Designing a minibinder for Moraxella YopX

Target, the YopX protein from Moraxella: MNAISVYYDGWQMDCCGEPFKIGDMVQWDCVKSNNDFLVQADYHYEAHDDADLVIAGKVIEIYGINCQYEKRDNGVLYPISYHKTSIPQAKEFMSDEVAESGFLVVLNDVAIK

Starting binder: MPKEFRYFLSYEVNRSPDLEEFAEGLKEFELIMIEIDGDEEKIKKYVKETYDIAKKIFEKRNQ

Computed backbone of the complex, before any changes:
């Protein structure tokens, strides 16, 4: 299985991330997705907590993600819909129209350690 | 980071005008999460991490 998807939060990029573009080789600490998130991905990038694994691969697709949020009765915000936009690069402060919430990234030639 | 904290960060960091306003919202969120989760020590750990992340973002935004 050669292609996988990773969700990369915008706040992780804005805080502390390294920009990447289609064609780049990346090596990311990740956690396996539990499918609770509205945006479907195989893994989530995780630089601020214990990671499950390290994923290395070549970036072949990047989507900017804008979520719409709704506050539920318990007071917690949840995503209820999203837009995705194909983009060539992910970098800090793309929180305007195209990547306010984050990036959905497709990696090929994947090694998981 | 728990999903509720990721959602809070994703939404609030771009909507708060400064770190002070963000922190006020985070205090309210902390109380909510302690009630929902019950593990106060865990929640306070992630609240601190969330604050530290937001602080870095607001500092970079002001460069």

All structures and binding effects described here are computed predictions, not measurements.

The starting binder is our first template, the best design so far. Its Y7 contacts target F37, Y69, L77, Y78 and P79, while M33 grazes target V76. How is binding affected by Y7M and M33L? Prediction: it isn't, really. M7 keeps only Y78 and P79, and L33 still grazes V76, so the tyrosine's wider reach seems dispensable. The template stays.

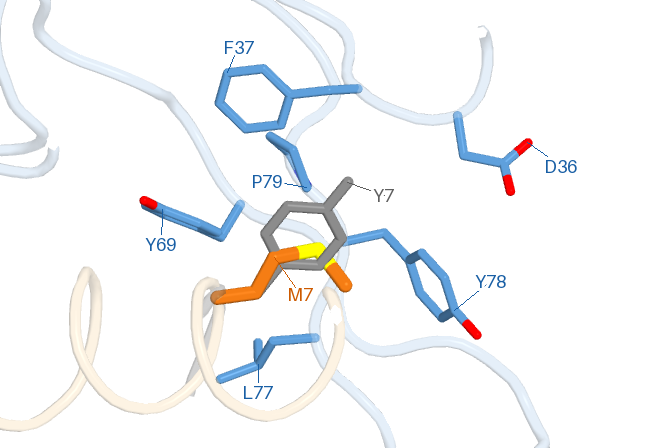
Y7M near target F37, Y78 and P79, with the old side chain gray, the new one orange and target residues blue. In every panel, a dashed line is a polar contact in that particular model; the text goes by what most predictions agree on, which may be fewer bonds.

Binder R6 lies against target W11, and I36 against target N74. If we introduce R6Y and I36T, should we expect improvement? Prediction: no meaningful change. Y6 keeps W11 and hydrogen-bonds to target E46, while T36 lets go of N74. Gain and loss may cancel.

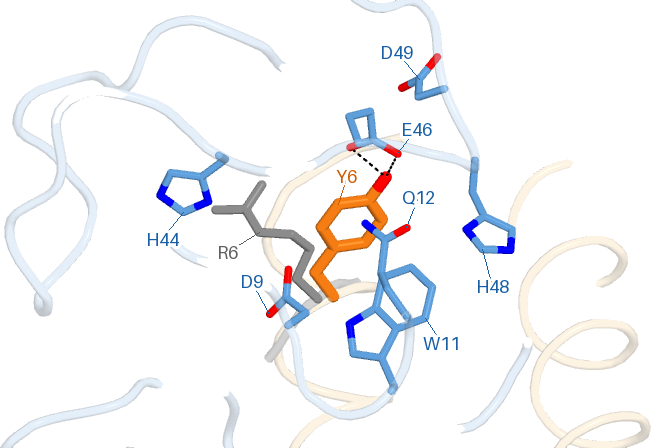
R6Y near target W11 and E46.

Binder M1 touches target W11, its backbone bonding to target E46 and D49, and I32 rests on target G75. Do M1L and I32K strengthen, weaken or preserve binding? Prediction: they weaken it. L1 loses the E46 bond. K32 bonds to the G75 backbone but approaches target K71, where positive charges may repel. Neither mutation is kept.

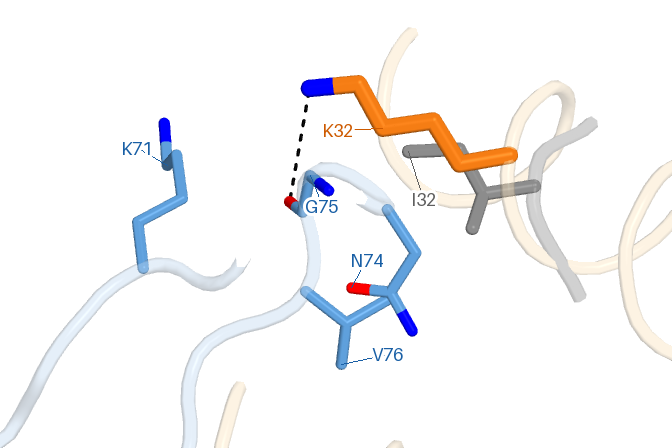
I32K near target K71 and G75.

Binder R6 and L9, on the first helix, both touch target W11. What do R6Y and L9E do to binding? Prediction: very little. Both keep W11, and Y6 adds target F37 and a hydrogen bond to target E46. A charge beside the tryptophan might offset those gains.

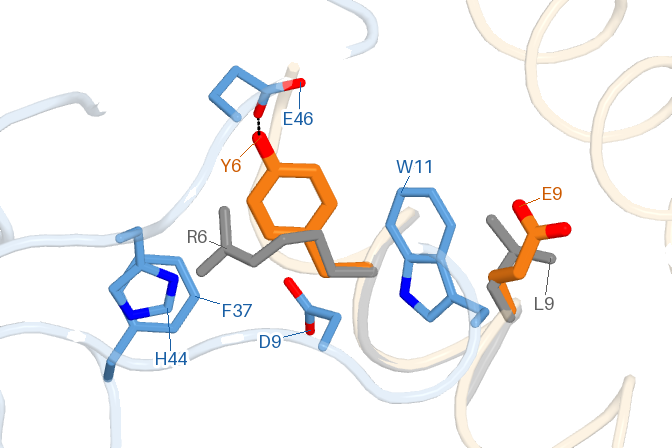
R6Y and L9E near target W11, F37 and E46.

Binder R6 meets target W11, and Y7 spans the patch around target Y78. Should R6Y with Y7F improve the binder? Prediction: yes, improvement is expected. Y6 contacts W11 and F37 and hydrogen-bonds to E46 on the target, while F7 keeps F37, Y78 and P79. Phenylalanine may suit this hydrophobic patch because it has no hydroxyl to bury, though neither mutation is tested alone. Both enter the template.

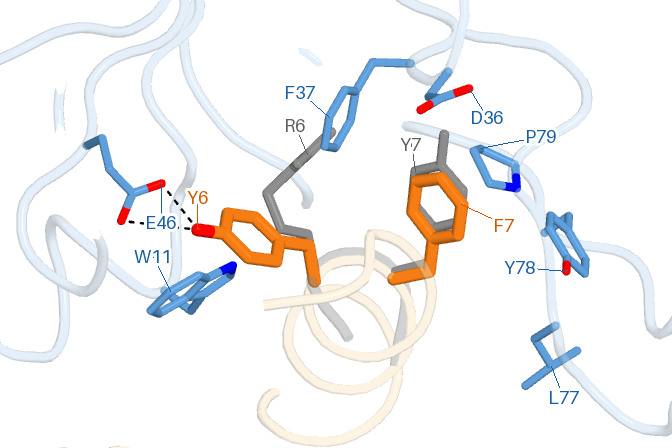
Y7F and R6Y near target W11, F37, E46, Y78 and P79.

Binder E12 only brushes target L77, and L31 has no lasting target contact. Are E12S and L31E likely to strengthen, weaken or preserve binding? Prediction: they preserve it. Neither new residue engages the target, which probably explains the indifference. The template stays.

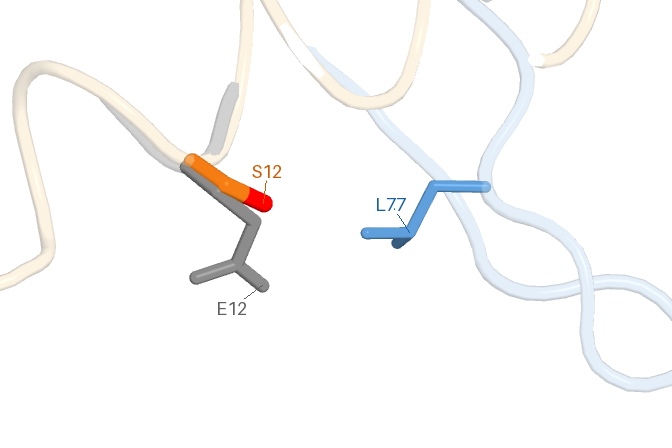
E12S near target L77.

Binder Y11 sits against target Y69 and L77, and V13 grazes target W11. How does binding respond to Y11M and V13Q? Prediction: negatively. M11 keeps both partners, and Q13 contacts W11 and hydrogen-bonds to target D14, though binder N14 leaves target S95. Losing the ring at position 11 may outweigh the new bond.

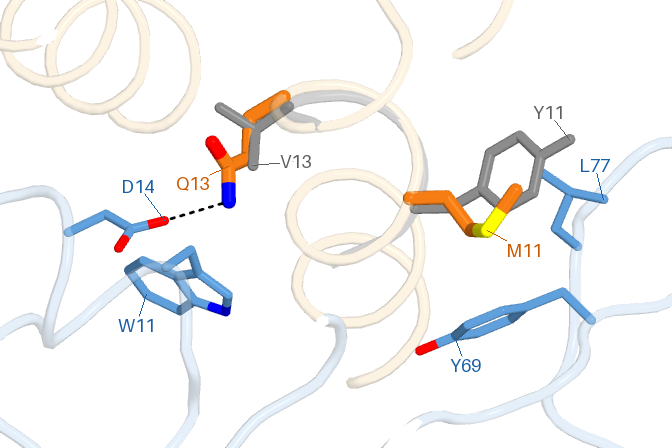
Y11M and V13Q near target W11, D14, Y69 and L77.

Binder L9 touches target W11, and I53, on the third helix, nestles among target W11, C15 and H48. Would L9Y and I53E improve the binder? Prediction: no, expect a large decline. Y9 keeps W11, but E53 loses it, despite hydrogen-bonding to H48. Burying a carboxylate in a hydrophobic site is a plausible cause, although L9Y may contribute.

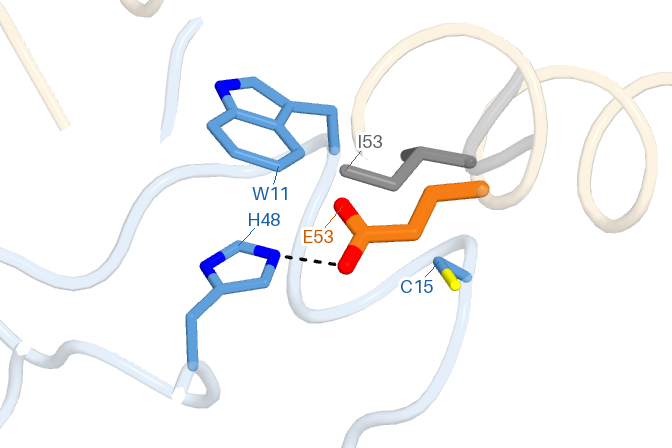
I53E near target W11, C15 and H48.

Binder E4 touches target V76 and hydrogen-bonds to target Y78, while E49 skims target H48. Is binding stronger, weaker or preserved with E4A and E49I? Prediction: preserved. A4 loses Y78 and only grazes V76, and I49 gets no firmer hold on H48. The E4 hydrogen bond appears expendable. The template stays.

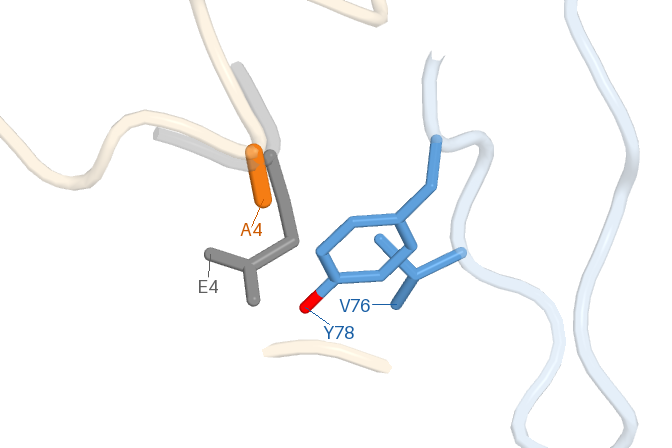
E4A near target V76 and Y78.

The backbone of binder M1 bonds to target D49, and F29 rests on target V76. How do M1Y and F29M affect binding? Prediction: negatively. Y1 keeps the bond and adds target H48, and M29 retains V76. Elsewhere, binder E4 and Y6 lose their packing with target Y78 and F37, so the first helix may sit less well.

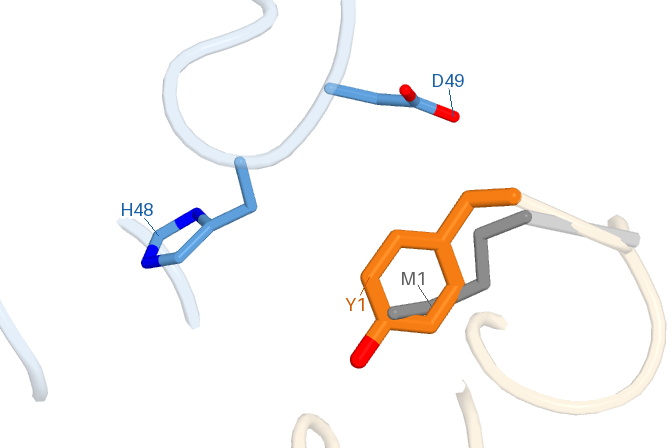
M1Y near target H48 and D49.

Binder Y6 engages target W11, F37 and E46, and Y11 meets target Y69 and L77. Should we expect a gain from Y6W and Y11L? Prediction: no, expect a decline. L11 keeps its partners, but W6 retains only W11. Tryptophan apparently cannot reproduce the tyrosine's fit and hydrogen bond, and losing the ring at position 11 may add to the cost.

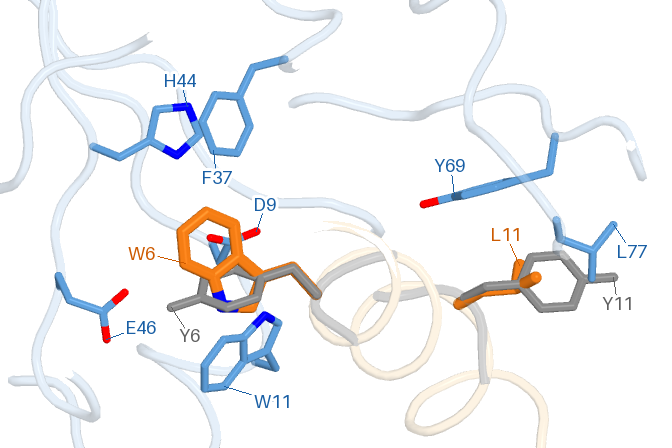
Y6W and Y11L near target W11, F37, E46, Y69 and L77.

Binder K3 forms a salt bridge with target D36, and I32 lies on target G75. Will K3R and I32L strengthen, weaken or preserve binding? Prediction: preserve it. R3 keeps the bridge and adds the D36 backbone and target F37, but nears the positive target R72. L32 adds target V76. Both swaps conserve their chemistry, which may be what counts. The template stays.

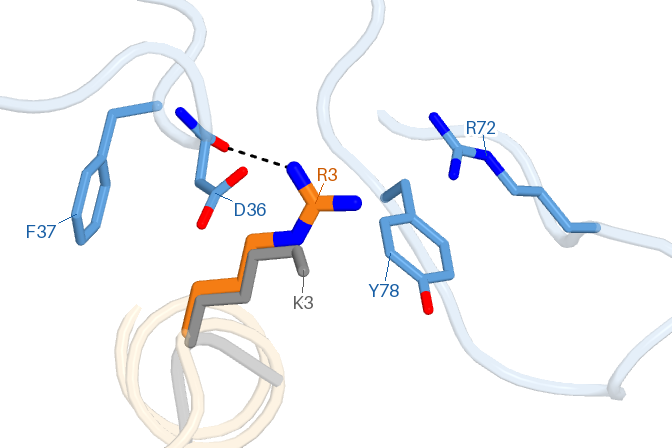
K3R near target D36, F37 and R72.

Binder Y11 contacts target Y69 and L77, and I57 fits among target W11, D14, C15 and F93. What happens to binding with Y11W and I57Y? Prediction: it suffers. The new tryptophan keeps its partners, but Y57 loses target W11 and C15, and binder K56 also leaves C15. The ring may be too bulky for the isoleucine's place.

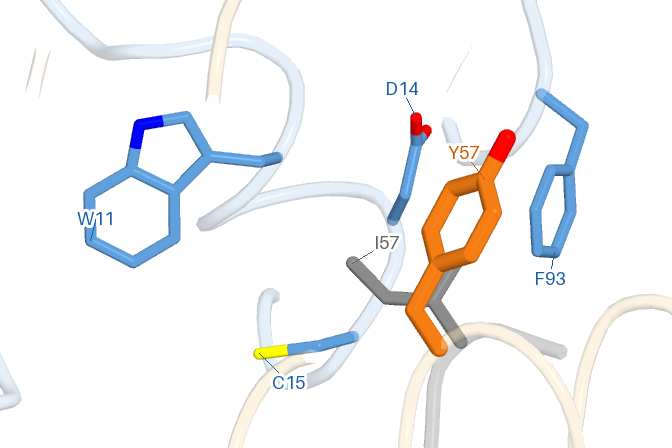
I57Y near target W11, D14, C15 and F93.

Binder K3 pairs with target D36, and I57 touches target W11, D14, C15 and F93. If we introduce K3Y and I57F, is the binder better? Prediction: no, expect a steep decline. Y3 touches target N34, D36 and F37 but cannot form the salt bridge. F57, like Y57, loses W11 and C15. The two losses probably compound.

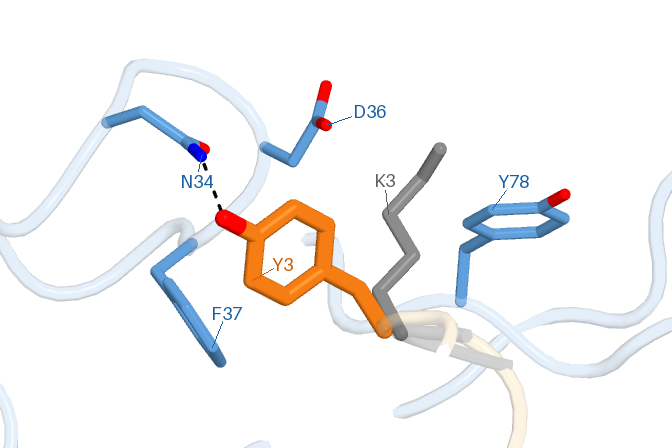
K3Y near target N34, D36 and F37.

Binder F7 contacts target F37, Y78 and P79, while S10 lightly touches target D9, W11, Y69 and S101. Do F7M and S10D strengthen, weaken or preserve binding? Prediction: they weaken it. M7 loses F37, and D10 hydrogen-bonds to Y69 and S101. Since methionine at position 7 was tolerated earlier, suspicion falls on the aspartate, whose charge may be costly to bury near the acidic target D9.

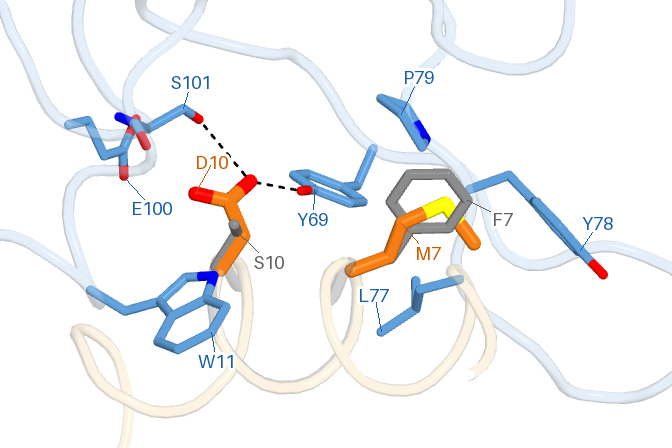
F7M and S10D near target Y69, Y78, P79 and S101.

Binder F7 covers target F37, Y78 and P79, and Y11 covers target Y69 and L77. How is binding affected by F7L and Y11F? Prediction: hardly at all. L7 loses F37, while F11 keeps both partners. Position 7 seems to accept several hydrophobic shapes, and position 11 seems not to need its hydroxyl. The template stays.

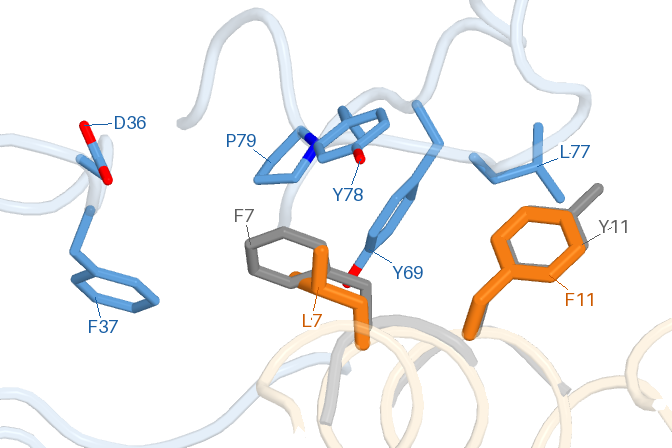
F7L and Y11F near target F37, Y69, L77, Y78 and P79.

Binder E12 brushes target L77, and E49 skims target H48. Should E12S with E49M improve the binder? Prediction: yes, improvement is expected. S12 has no lasting contact, but M49 settles against H48, and binder M1 regains target W11. E12S and E49I each appeared in neutral variants, so methionine's flexible reach is the likelier cause, though it is not isolated. Both mutations enter the template.

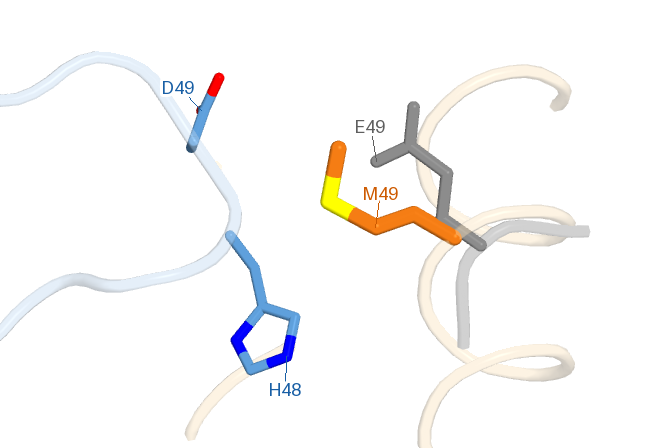
E49M near target H48 and D49.

Binder P17 and D18 sit in a loop without lasting target contact. Are P17K and D18N likely to strengthen, weaken or preserve binding? Prediction: they preserve it. The replacements also stay clear of the target, so their charge probably matters little. The template stays.

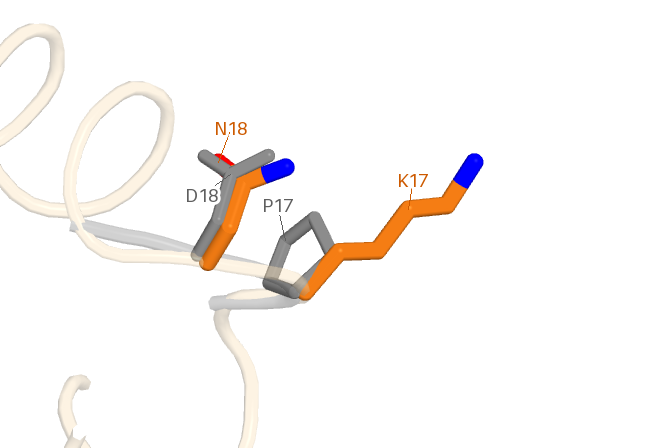
P17K and D18N, with no target residue close enough to be drawn.

Binder R15 forms a salt bridge with target E100, and Y46 touches and hydrogen-bonds to target D49. How does binding respond to R15D and Y46F? Prediction: it barely changes. D15 loses the bridge, and F46 touches D49 without the bond. Water may readily replace these polar links. The template stays.

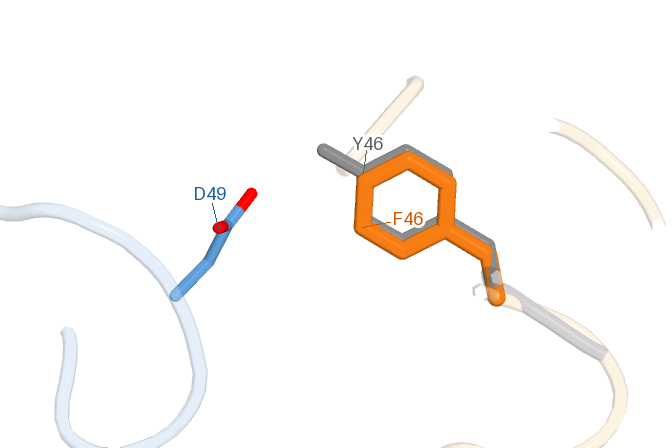
Y46F near target D49.

The best design carries R6Y, Y7F, E12S and E49M. It is predicted to bind better than the starting binder, with a confidently modelled interface.

Its sequence: MPKEFYFFLSYSVNRSPDLEEFAEGLKEFELIMIEIDGDEEKIKKYVKMTYDIAKKIFEKRNQ

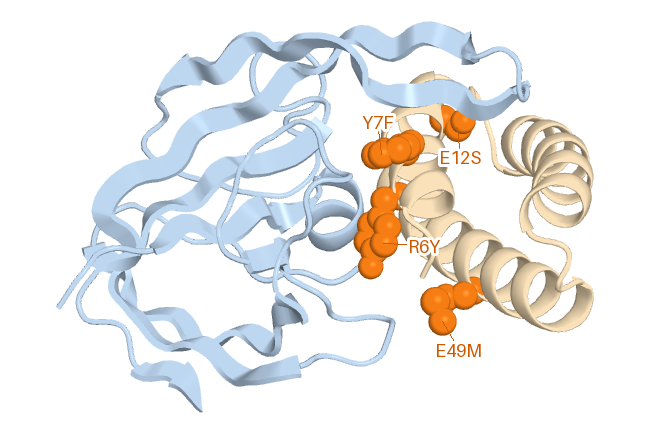
The final complex, with the target pale blue, the binder pale orange and side chains that differ from the start as orange spheres.

What does this target want? With mutations always made in pairs, each preference is an inference. The predictions favor a hydrophobic surround for target W11, supplied by binder M1, Y6, L9, I53 and I57. They favor isoleucine at binder positions 53 and 57, which also reach target C15, and methionine at 49 against target H48. Along the binder's first helix, they favor a positive residue at 3 for target D36, tyrosine at 6 for target E46, a hydrophobic residue such as phenylalanine at 7 for target Y78 and P79, serine at 10, and tyrosine or phenylalanine at 11 for target Y69 and L77.

The predictions argue against acids at binder positions 10 and 53, aromatic rings at 57, tryptophan at 6 and lysine at 32, while leaving latitude at 4, 15, 17, 18, 31 and 46. Here, a new hydrogen bond is often not enough to improve predicted binding, and preserving the hydrophobic fit looks the safer course.